# A nanobody interface with Haloarcula marismortui archaemetzincin

Target archaemetzincin: MHVDIVPVGEVSAQVKREASDGLRSVYDCEVSMHEPQSIPAGAYDGDRDQYRAEEFIDLARRVGSGGKNIAITPKDLFYRRRNYVFGLAYLGGSGSVISTYRLQTSSDGGFSNRSAGEIFSQRVRKEVVHEVGHTLGLEHCDNKRCVMNFSPTVRQVDVKEVSLCGSCQRNVL

Starting nanobody: QWQLVESGGGLVQAGGSLRLSCTASGFTIKDYSMGWYRQTAGNEREWVALIFDDGYTNYADSVKGRFTISRDNAKNTVYLQMNSLKPEDTAVYYCTATKYRGDIILAEYWGQGTPVTVSS

Here is the predicted structure of the unmutated complex.
Amino acid sequence: MHVDIVPVGEVSAQVKREASDGLRSVYDCEVSMHEPQSIPAGAYDGDRDQYRAEEFIDLARRVGSGGKNIAITPKDLFYRRRNYVFGLAYLGGSGSVISTYRLQTSSDGGFSNRSAGEIFSQRVRKEVVHEVGHTLGLEHCDNKRCVMNFSPTVRQVDVKEVSLCGSCQRNVL
Amino acid sequence: QWQLVESGGGLVQAGGSLRLSCTASGFTIKDYSMGWYRQTAGNEREWVALIFDDGYTNYADSVKGRFTISRDNAKNTVYLQMNSLKPEDTAVYYCTATKYRGDIILAEYWGQGTPVTVSS
Repeated sequence: MHVDIVPVGEVSAQVKREASDGLRSVYDCEVSMHEPQSIPAGAYDGDRDQYRAEEFIDLARRVGSGGKNIAITPKDLFYRRRNYVFGLAYLGGSGSVISTYRLQTSSDGGFSNRSAGEIFSQRVRKEVVHEVGHTLGLEHCDNKRCVMNFSPTVRQVDVKEVSLCGSCQRNVL
Repeated sequence: QWQLVESGGGLVQAGGSLRLSCTASGFTIKDYSMGWYRQTAGNEREWVALIFDDGYTNYADSVKGRFTISRDNAKNTVYLQMNSLKPEDTAVYYCTATKYRGDIILAEYWGQGTPVTVSS
């Protein structure tokens, strides 16, 4: 399996490294890191001061090689009427996106000895693995420790593992 | 087989109006978010408007106040009312249907497009 990572906007070296390392570790896949892309025209919604997630997915599918494609952006995303999202993906499709914008919130108030930078890195890794998991046909998992568990807050992201549980692993690996 | 068929495109003078229709066959639109994209030659497709399964609407900034999306689930049809048309609205307009479950996209359908030309 080959995954194309498509940075959109200014994406840090830390984020690129965590994304590629997370995917290789969990899925044992080859990863291509593409050149940074400009923000898609017409994605911005001025009333929200946010960007439509779907436009980033479409960009990633155009830039990628037609396999599994993931856009990564520091821009704040929405889809439908949600106030924000960490990511969006096609189930069993070729396109996905994650946003790091809301993953940079402060630490969990001392429940972890990890630094803020380390927590951020783990959140990036988990979200990238999660969205690529959807493109492989995985739905949300009821196991709260599984990376495929639905986690609409960073607190919920922080409590799950970066890895697939045994059941999800058997469905894709 | 699944189809989305657009109609209502054509030639119109700047300042004029057009109403686009998109009718689905092979599925019912009631559980789908319906939308319109447009594309000019040599450019990427541009999102225009969305109407969700519950009737909530979103518009691109470039069309807010001029375009209105609506749906008629009984007729399996979505509409785009385009008022105060400008030459920059000239494009091929595509209808889309997207089914979401949480943050997952389960299905996406595209029409073949209907051309709209706005002359100055």

The site included the target's His130, Glu131, His134 and His140 cluster, a strand from Gly87 to Tyr90, and a loop carrying Tyr79, Arg80 and Arg81. The binder's CDR3 paired backbone to backbone with the strand and reached the histidines. CDR2 met the arginine loop, and framework residues touched a charged rim.

All structures and outcomes here were computed, and no affinity was measured. Residues are numbered sequentially along each chain, without an antibody scheme, and every replacement was in the binder.

## The arginine loop, strand and histidine cluster

The first candidate changed serine 33 to tyrosine in CDR1 and glutamate 108 to valine in CDR3. Predicted binding was reduced. Tyr33 rested against target Arg80, which serine had only grazed. Val108 still touched target Tyr90 but lacked glutamate's hydrogen bond to it and salt bridge to target Arg61. Those polar losses may have outweighed the new packing, though neither replacement was tested alone.

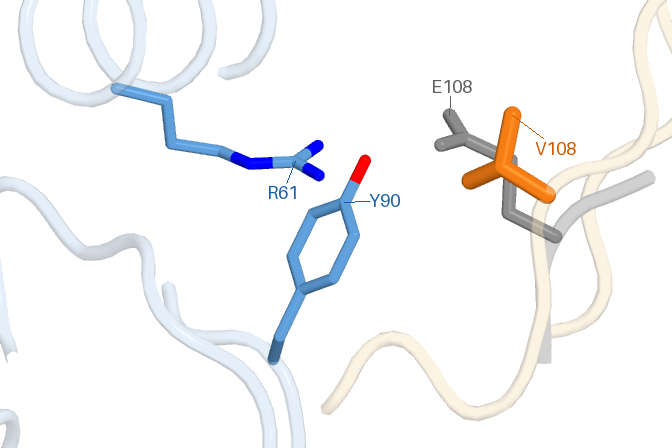
Glutamate 108 to valine beside target Arg61 and Tyr90, with the old side chain gray, the new one orange and target residues blue. These views use one predicted model apiece and draw its polar contacts as dashes; only those that persist from model to model count as bonds in the text.

Changing aspartate 103 to histidine in CDR3 had a negative predicted effect. Histidine removed a like-charge pairing with target Glu131 and added contacts with target His134 and Phe150, but backbone hydrogen bonds to target Tyr79 and Ala89 disappeared. The larger ring may have displaced the loop's backbone.

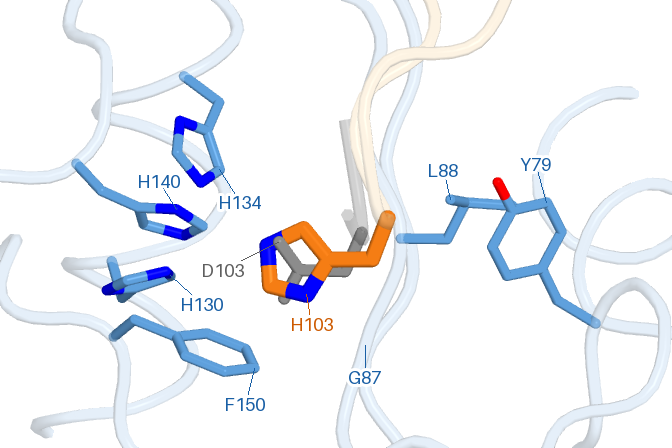
Aspartate 103 to histidine among target Tyr79, His134, His140 and Phe150.

Aspartate 53 to tyrosine in CDR2, together with aspartate 103 to arginine, was predicted to be severely damaging. The aspartates had bonded to target Arg80 and His140 respectively. The new binder could not be placed reliably, so its contacts offered no explanation.

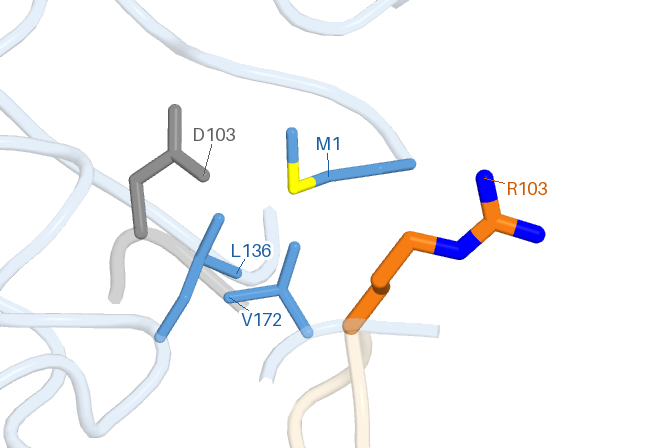
Aspartate 103 to arginine with target Met1, Leu136 and Val172, the earlier binder superimposed.

With phenylalanine 52 changed to threonine in CDR2, the modelled interface improved. Phenylalanine had lain against target Arg80 and Arg81. Threonine touched only Arg80, which gained a hydrogen bond from binder Ser33 and packing from binder Tyr56. A small polar side chain may have let these neighbours approach. This became the working design.

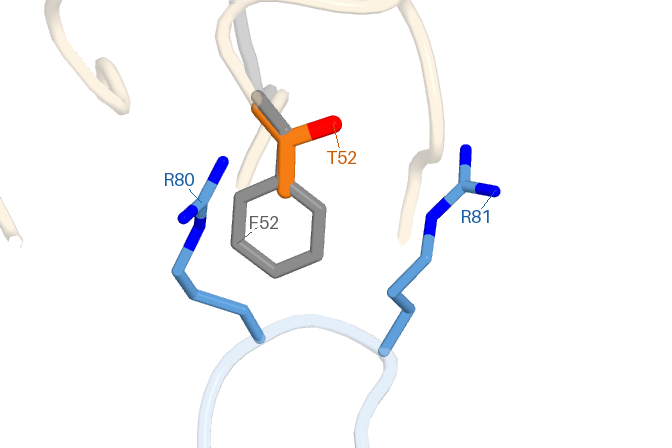
Phenylalanine 52 to threonine beside target Arg80 and Arg81.

## CDR3 at the histidines and along the strand

Isoleucine 104 to methionine, combined with glutamate 108 to aspartate, was predicted to destabilize the complex greatly. Ile104 had contacted target Leu91, His134 and His140, while Glu108 had held target Arg61 and Tyr90. The new arrangement was too uncertain to interpret.

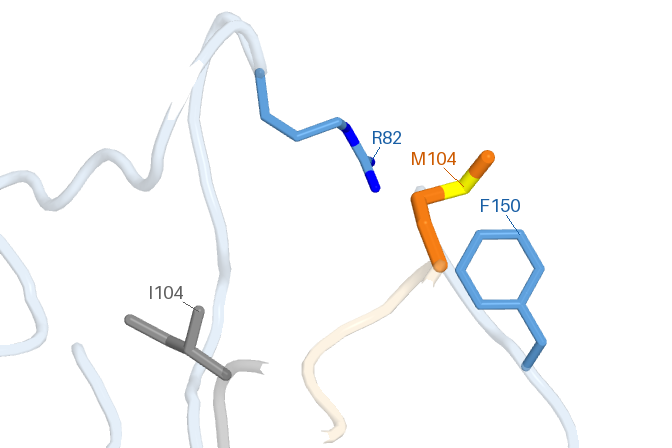
Isoleucine 104 to methionine with target Arg82 and Phe150, the earlier binder superimposed.

Isoleucine 104 to methionine alone improved predicted binding and was carried forward. Methionine kept contact with target Leu91 and His134 and exchanged His140 for Glu139, while binder Asp103 gained hydrogen bonds to target His130 and His134. The flexible, unbranched chain may have helped the loop settle. The comparison also implicated Asp108 in the preceding candidate's decline.

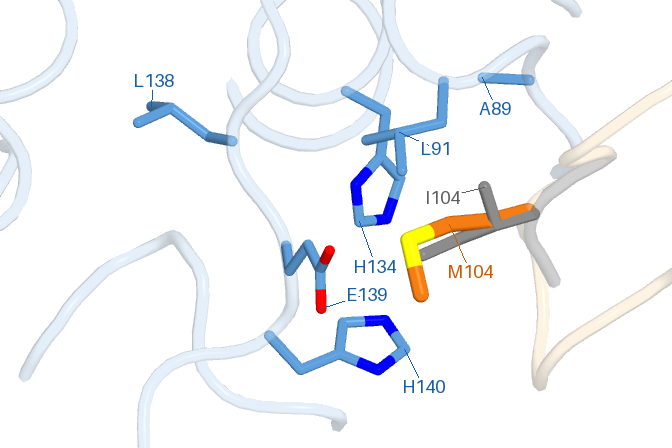
Isoleucine 104 to methionine among target Leu91, His134, Glu139 and His140.

Aspartate 103 to serine left predicted binding essentially unchanged, and aspartate stayed. Serine preserved the backbone bonds to target Tyr79 and Ala89 but lost both the histidine hydrogen bonds and the repulsion from target Glu131. These effects may have cancelled, or the backbone pairing may have mattered most.

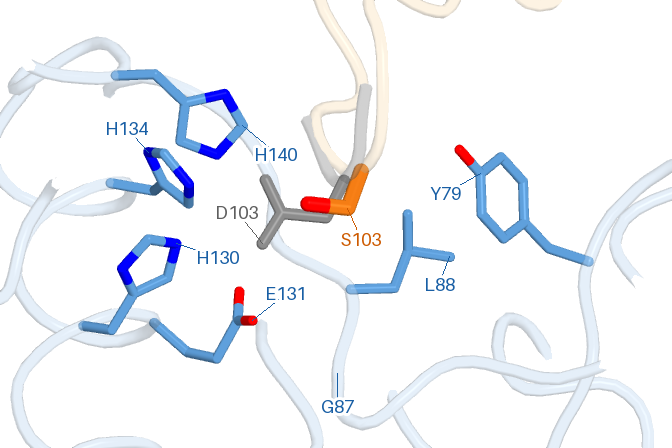
Aspartate 103 to serine near target His130, Glu131, His134 and His140.

## CDR2 and CDR3 at the charged edges

When aspartate 54 was changed to tyrosine in CDR2, the modelled interface deteriorated. A salt bridge with target Arg81 gave way to packing, and binder Tyr56 lost its hydrogen bond to target Arg48. An opposite charge appeared to suit Arg81 better than an aromatic ring.

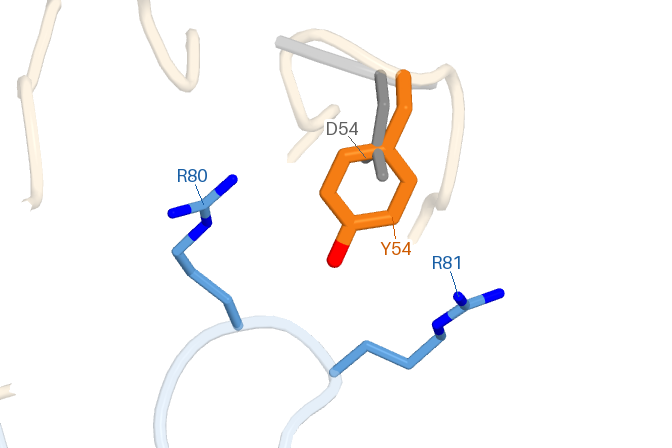
Aspartate 54 to tyrosine beside target Arg80 and Arg81.

Asparagine 58 to alanine in CDR2 was predicted to be tolerated, but was not adopted. A hydrogen bond to target Asp45 was traded for nonpolar contact with target Phe78, and binder Trp47 and Leu50 gained packing. The exchange seemed roughly even.

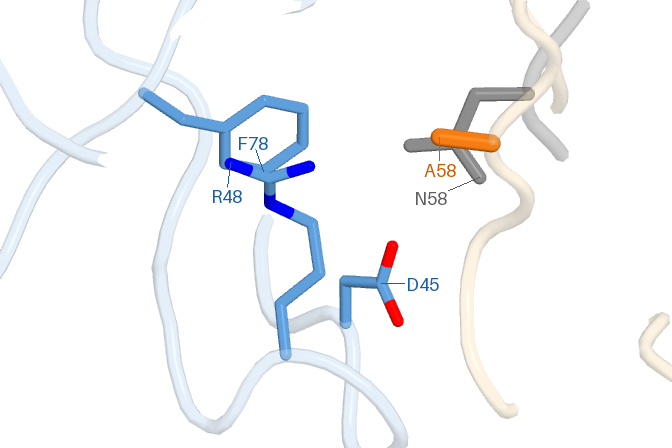
Asparagine 58 to alanine near target Asp45, Arg48 and Phe78.

The next candidate paired methionine 104 to serine with glutamate 108 to aspartate, and the predicted effect was strongly negative. Serine was presumably too small to reproduce methionine's packing against target Leu91 and His134. However, no dependable binding geometry emerged, and Asp108 had already accompanied a similar decline, so serine could not be singled out.

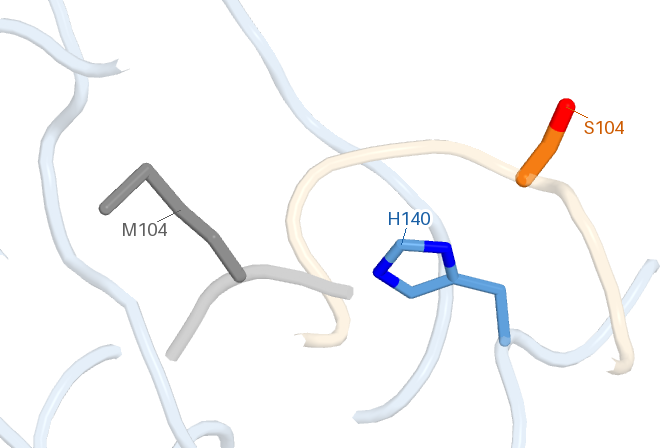
Methionine 104 to serine with target His140, the earlier binder superimposed.

Changing aspartate 53 to serine and CDR3 lysine 99 to leucine made little predicted difference, so the working design stood. Ser53 only brushed target Arg80, where aspartate had formed a salt bridge, and neither residue at binder position 99 made a stable target contact. That bridge appeared dispensable here.

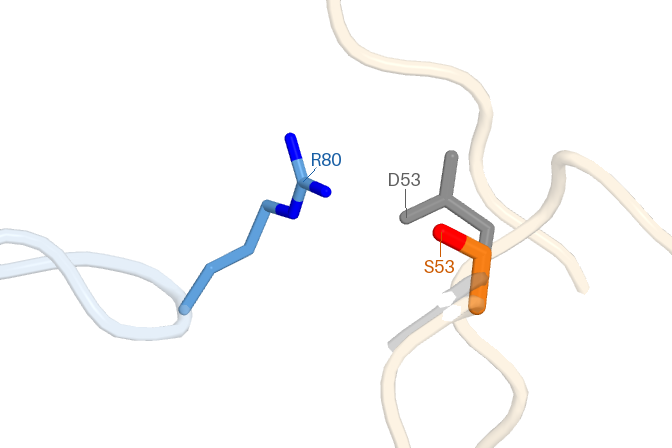
Aspartate 53 to serine beside target Arg80.

## Around target Tyr79, Arg80 and Tyr90

Tyrosine 100 to phenylalanine in CDR3, with glutamate 108 to aspartate, had a slightly positive predicted effect, and both entered the working design. Phe100 still lay against target Tyr79 and Arg80, but lost the hydrogen bond to target Glu54 and contact with Leu88. The shorter Asp108 held target Tyr90 without bridging to Arg61.

Only Phe100 distinguished this candidate from the earlier Met104 and Asp108 combination that had fared so poorly. Removing the hydroxyl therefore appeared to make Asp108 acceptable, although the contacts did not show why.

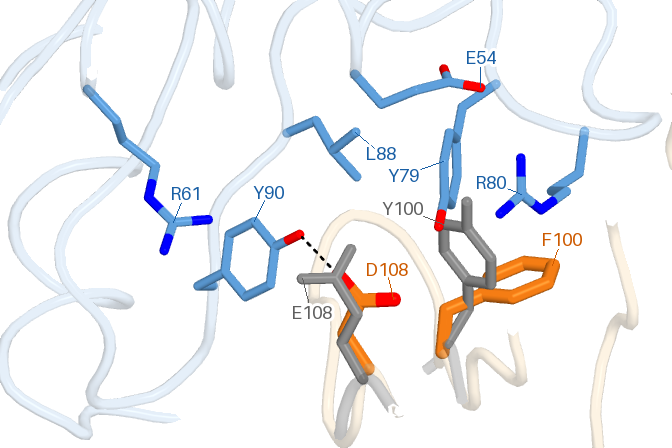
Tyrosine 100 to phenylalanine and glutamate 108 to aspartate with target Glu54, Arg61, Tyr79, Arg80, Leu88 and Tyr90.

Threonine 98 to leucine in CDR3 sharply reduced predicted binding. Threonine had hydrogen-bonded to target Arg80, which leucine's side chain cannot do. That loss or the extra bulk may have been responsible, but the binder's position was too uncertain to tell.

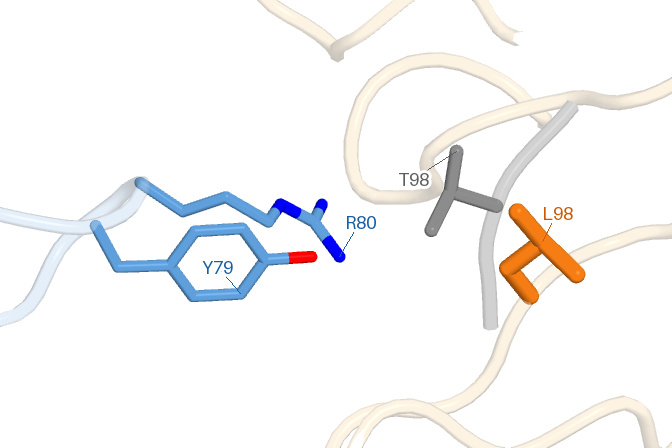
Threonine 98 to leucine near target Tyr79 and Arg80.

After threonine 52 was changed to leucine, the modelled interface deteriorated severely, leaving no trustworthy placement. Threonine had sat against target Arg80. Size alone was an unlikely cause, since the larger phenylalanine had been accommodated in the starting design. Leucine's shape or the intervening replacements may have mattered.

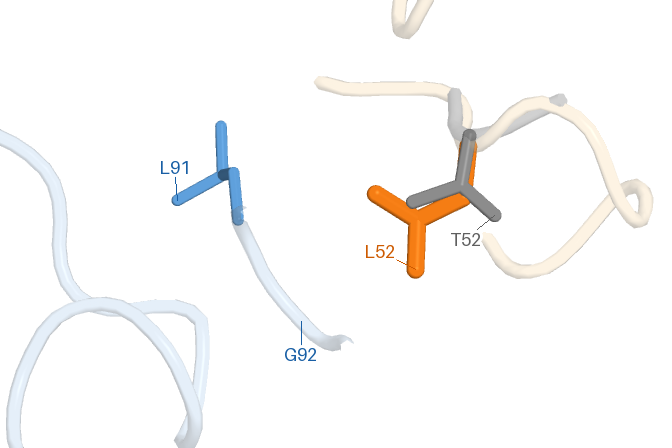
Threonine 52 to leucine with target Leu91 and Gly92, the earlier binder superimposed.

Arginine 101 to lysine in CDR3, with aspartate 108 to glutamate, was predicted to be damaging. Lysine scarcely reached target Glu139, arginine's salt-bridge partner, while Glu108 kept the contacts with target Tyr90 without recovering the Arg61 bridge. Lysine's shorter reach was a plausible cause, though the replacements were not separated.

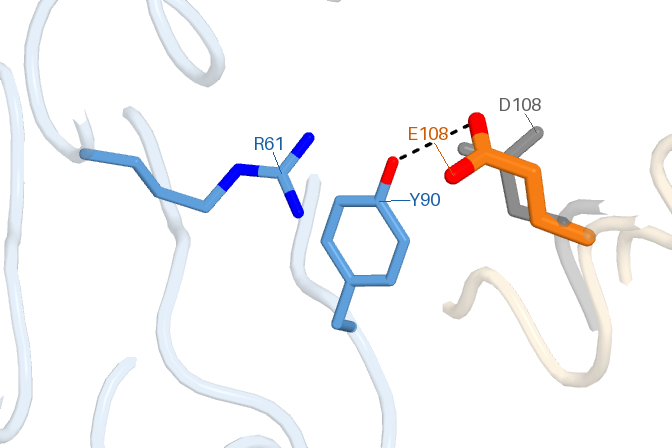
Aspartate 108 to glutamate beside target Arg61 and Tyr90.

## The whole interface

The best design carried Thr52, Phe100, Met104 and Asp108. Its interface was modelled with confidence, and predicted binding was greatly improved over the start.

Final nanobody: QWQLVESGGGLVQAGGSLRLSCTASGFTIKDYSMGWYRQTAGNEREWVALITDDGYTNYADSVKGRFTISRDNAKNTVYLQMNSLKPEDTAVYYCTATKFRGDMILADYWGQGTPVTVSS

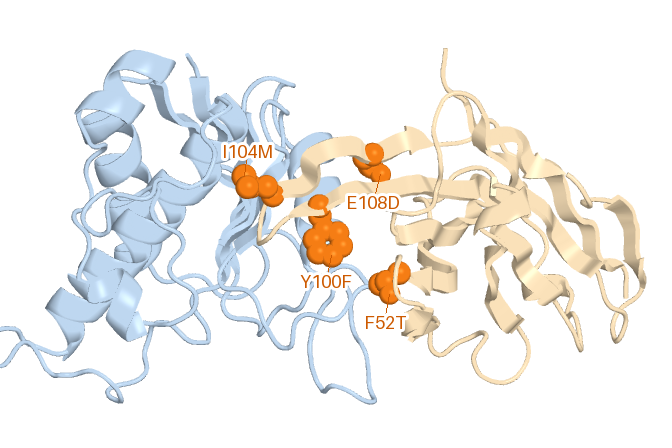
The final complex, with the target pale blue, the binder pale orange and side chains that differ from the start as orange spheres.

In the binder's CDR3, the predictions favored backbone pairing from positions 103 and 105 to target Ala89 and Leu91, a small polar residue at 103, and methionine at 104 against the histidines. The best model also placed Phe100 against target Tyr79 and Arg80, Arg101 opposite target Glu139, and Asp108 on target Tyr90.

At the target's arginine loop, the predictions favored threonines at binder positions 52 and 98 and an acid at 54, while positions 53, 58 and 99 appeared more permissive. They argued against leucine at 52 or 98, tyrosine at 54, bulky residues at 103, and aspartate at 108 while position 100 remained tyrosine.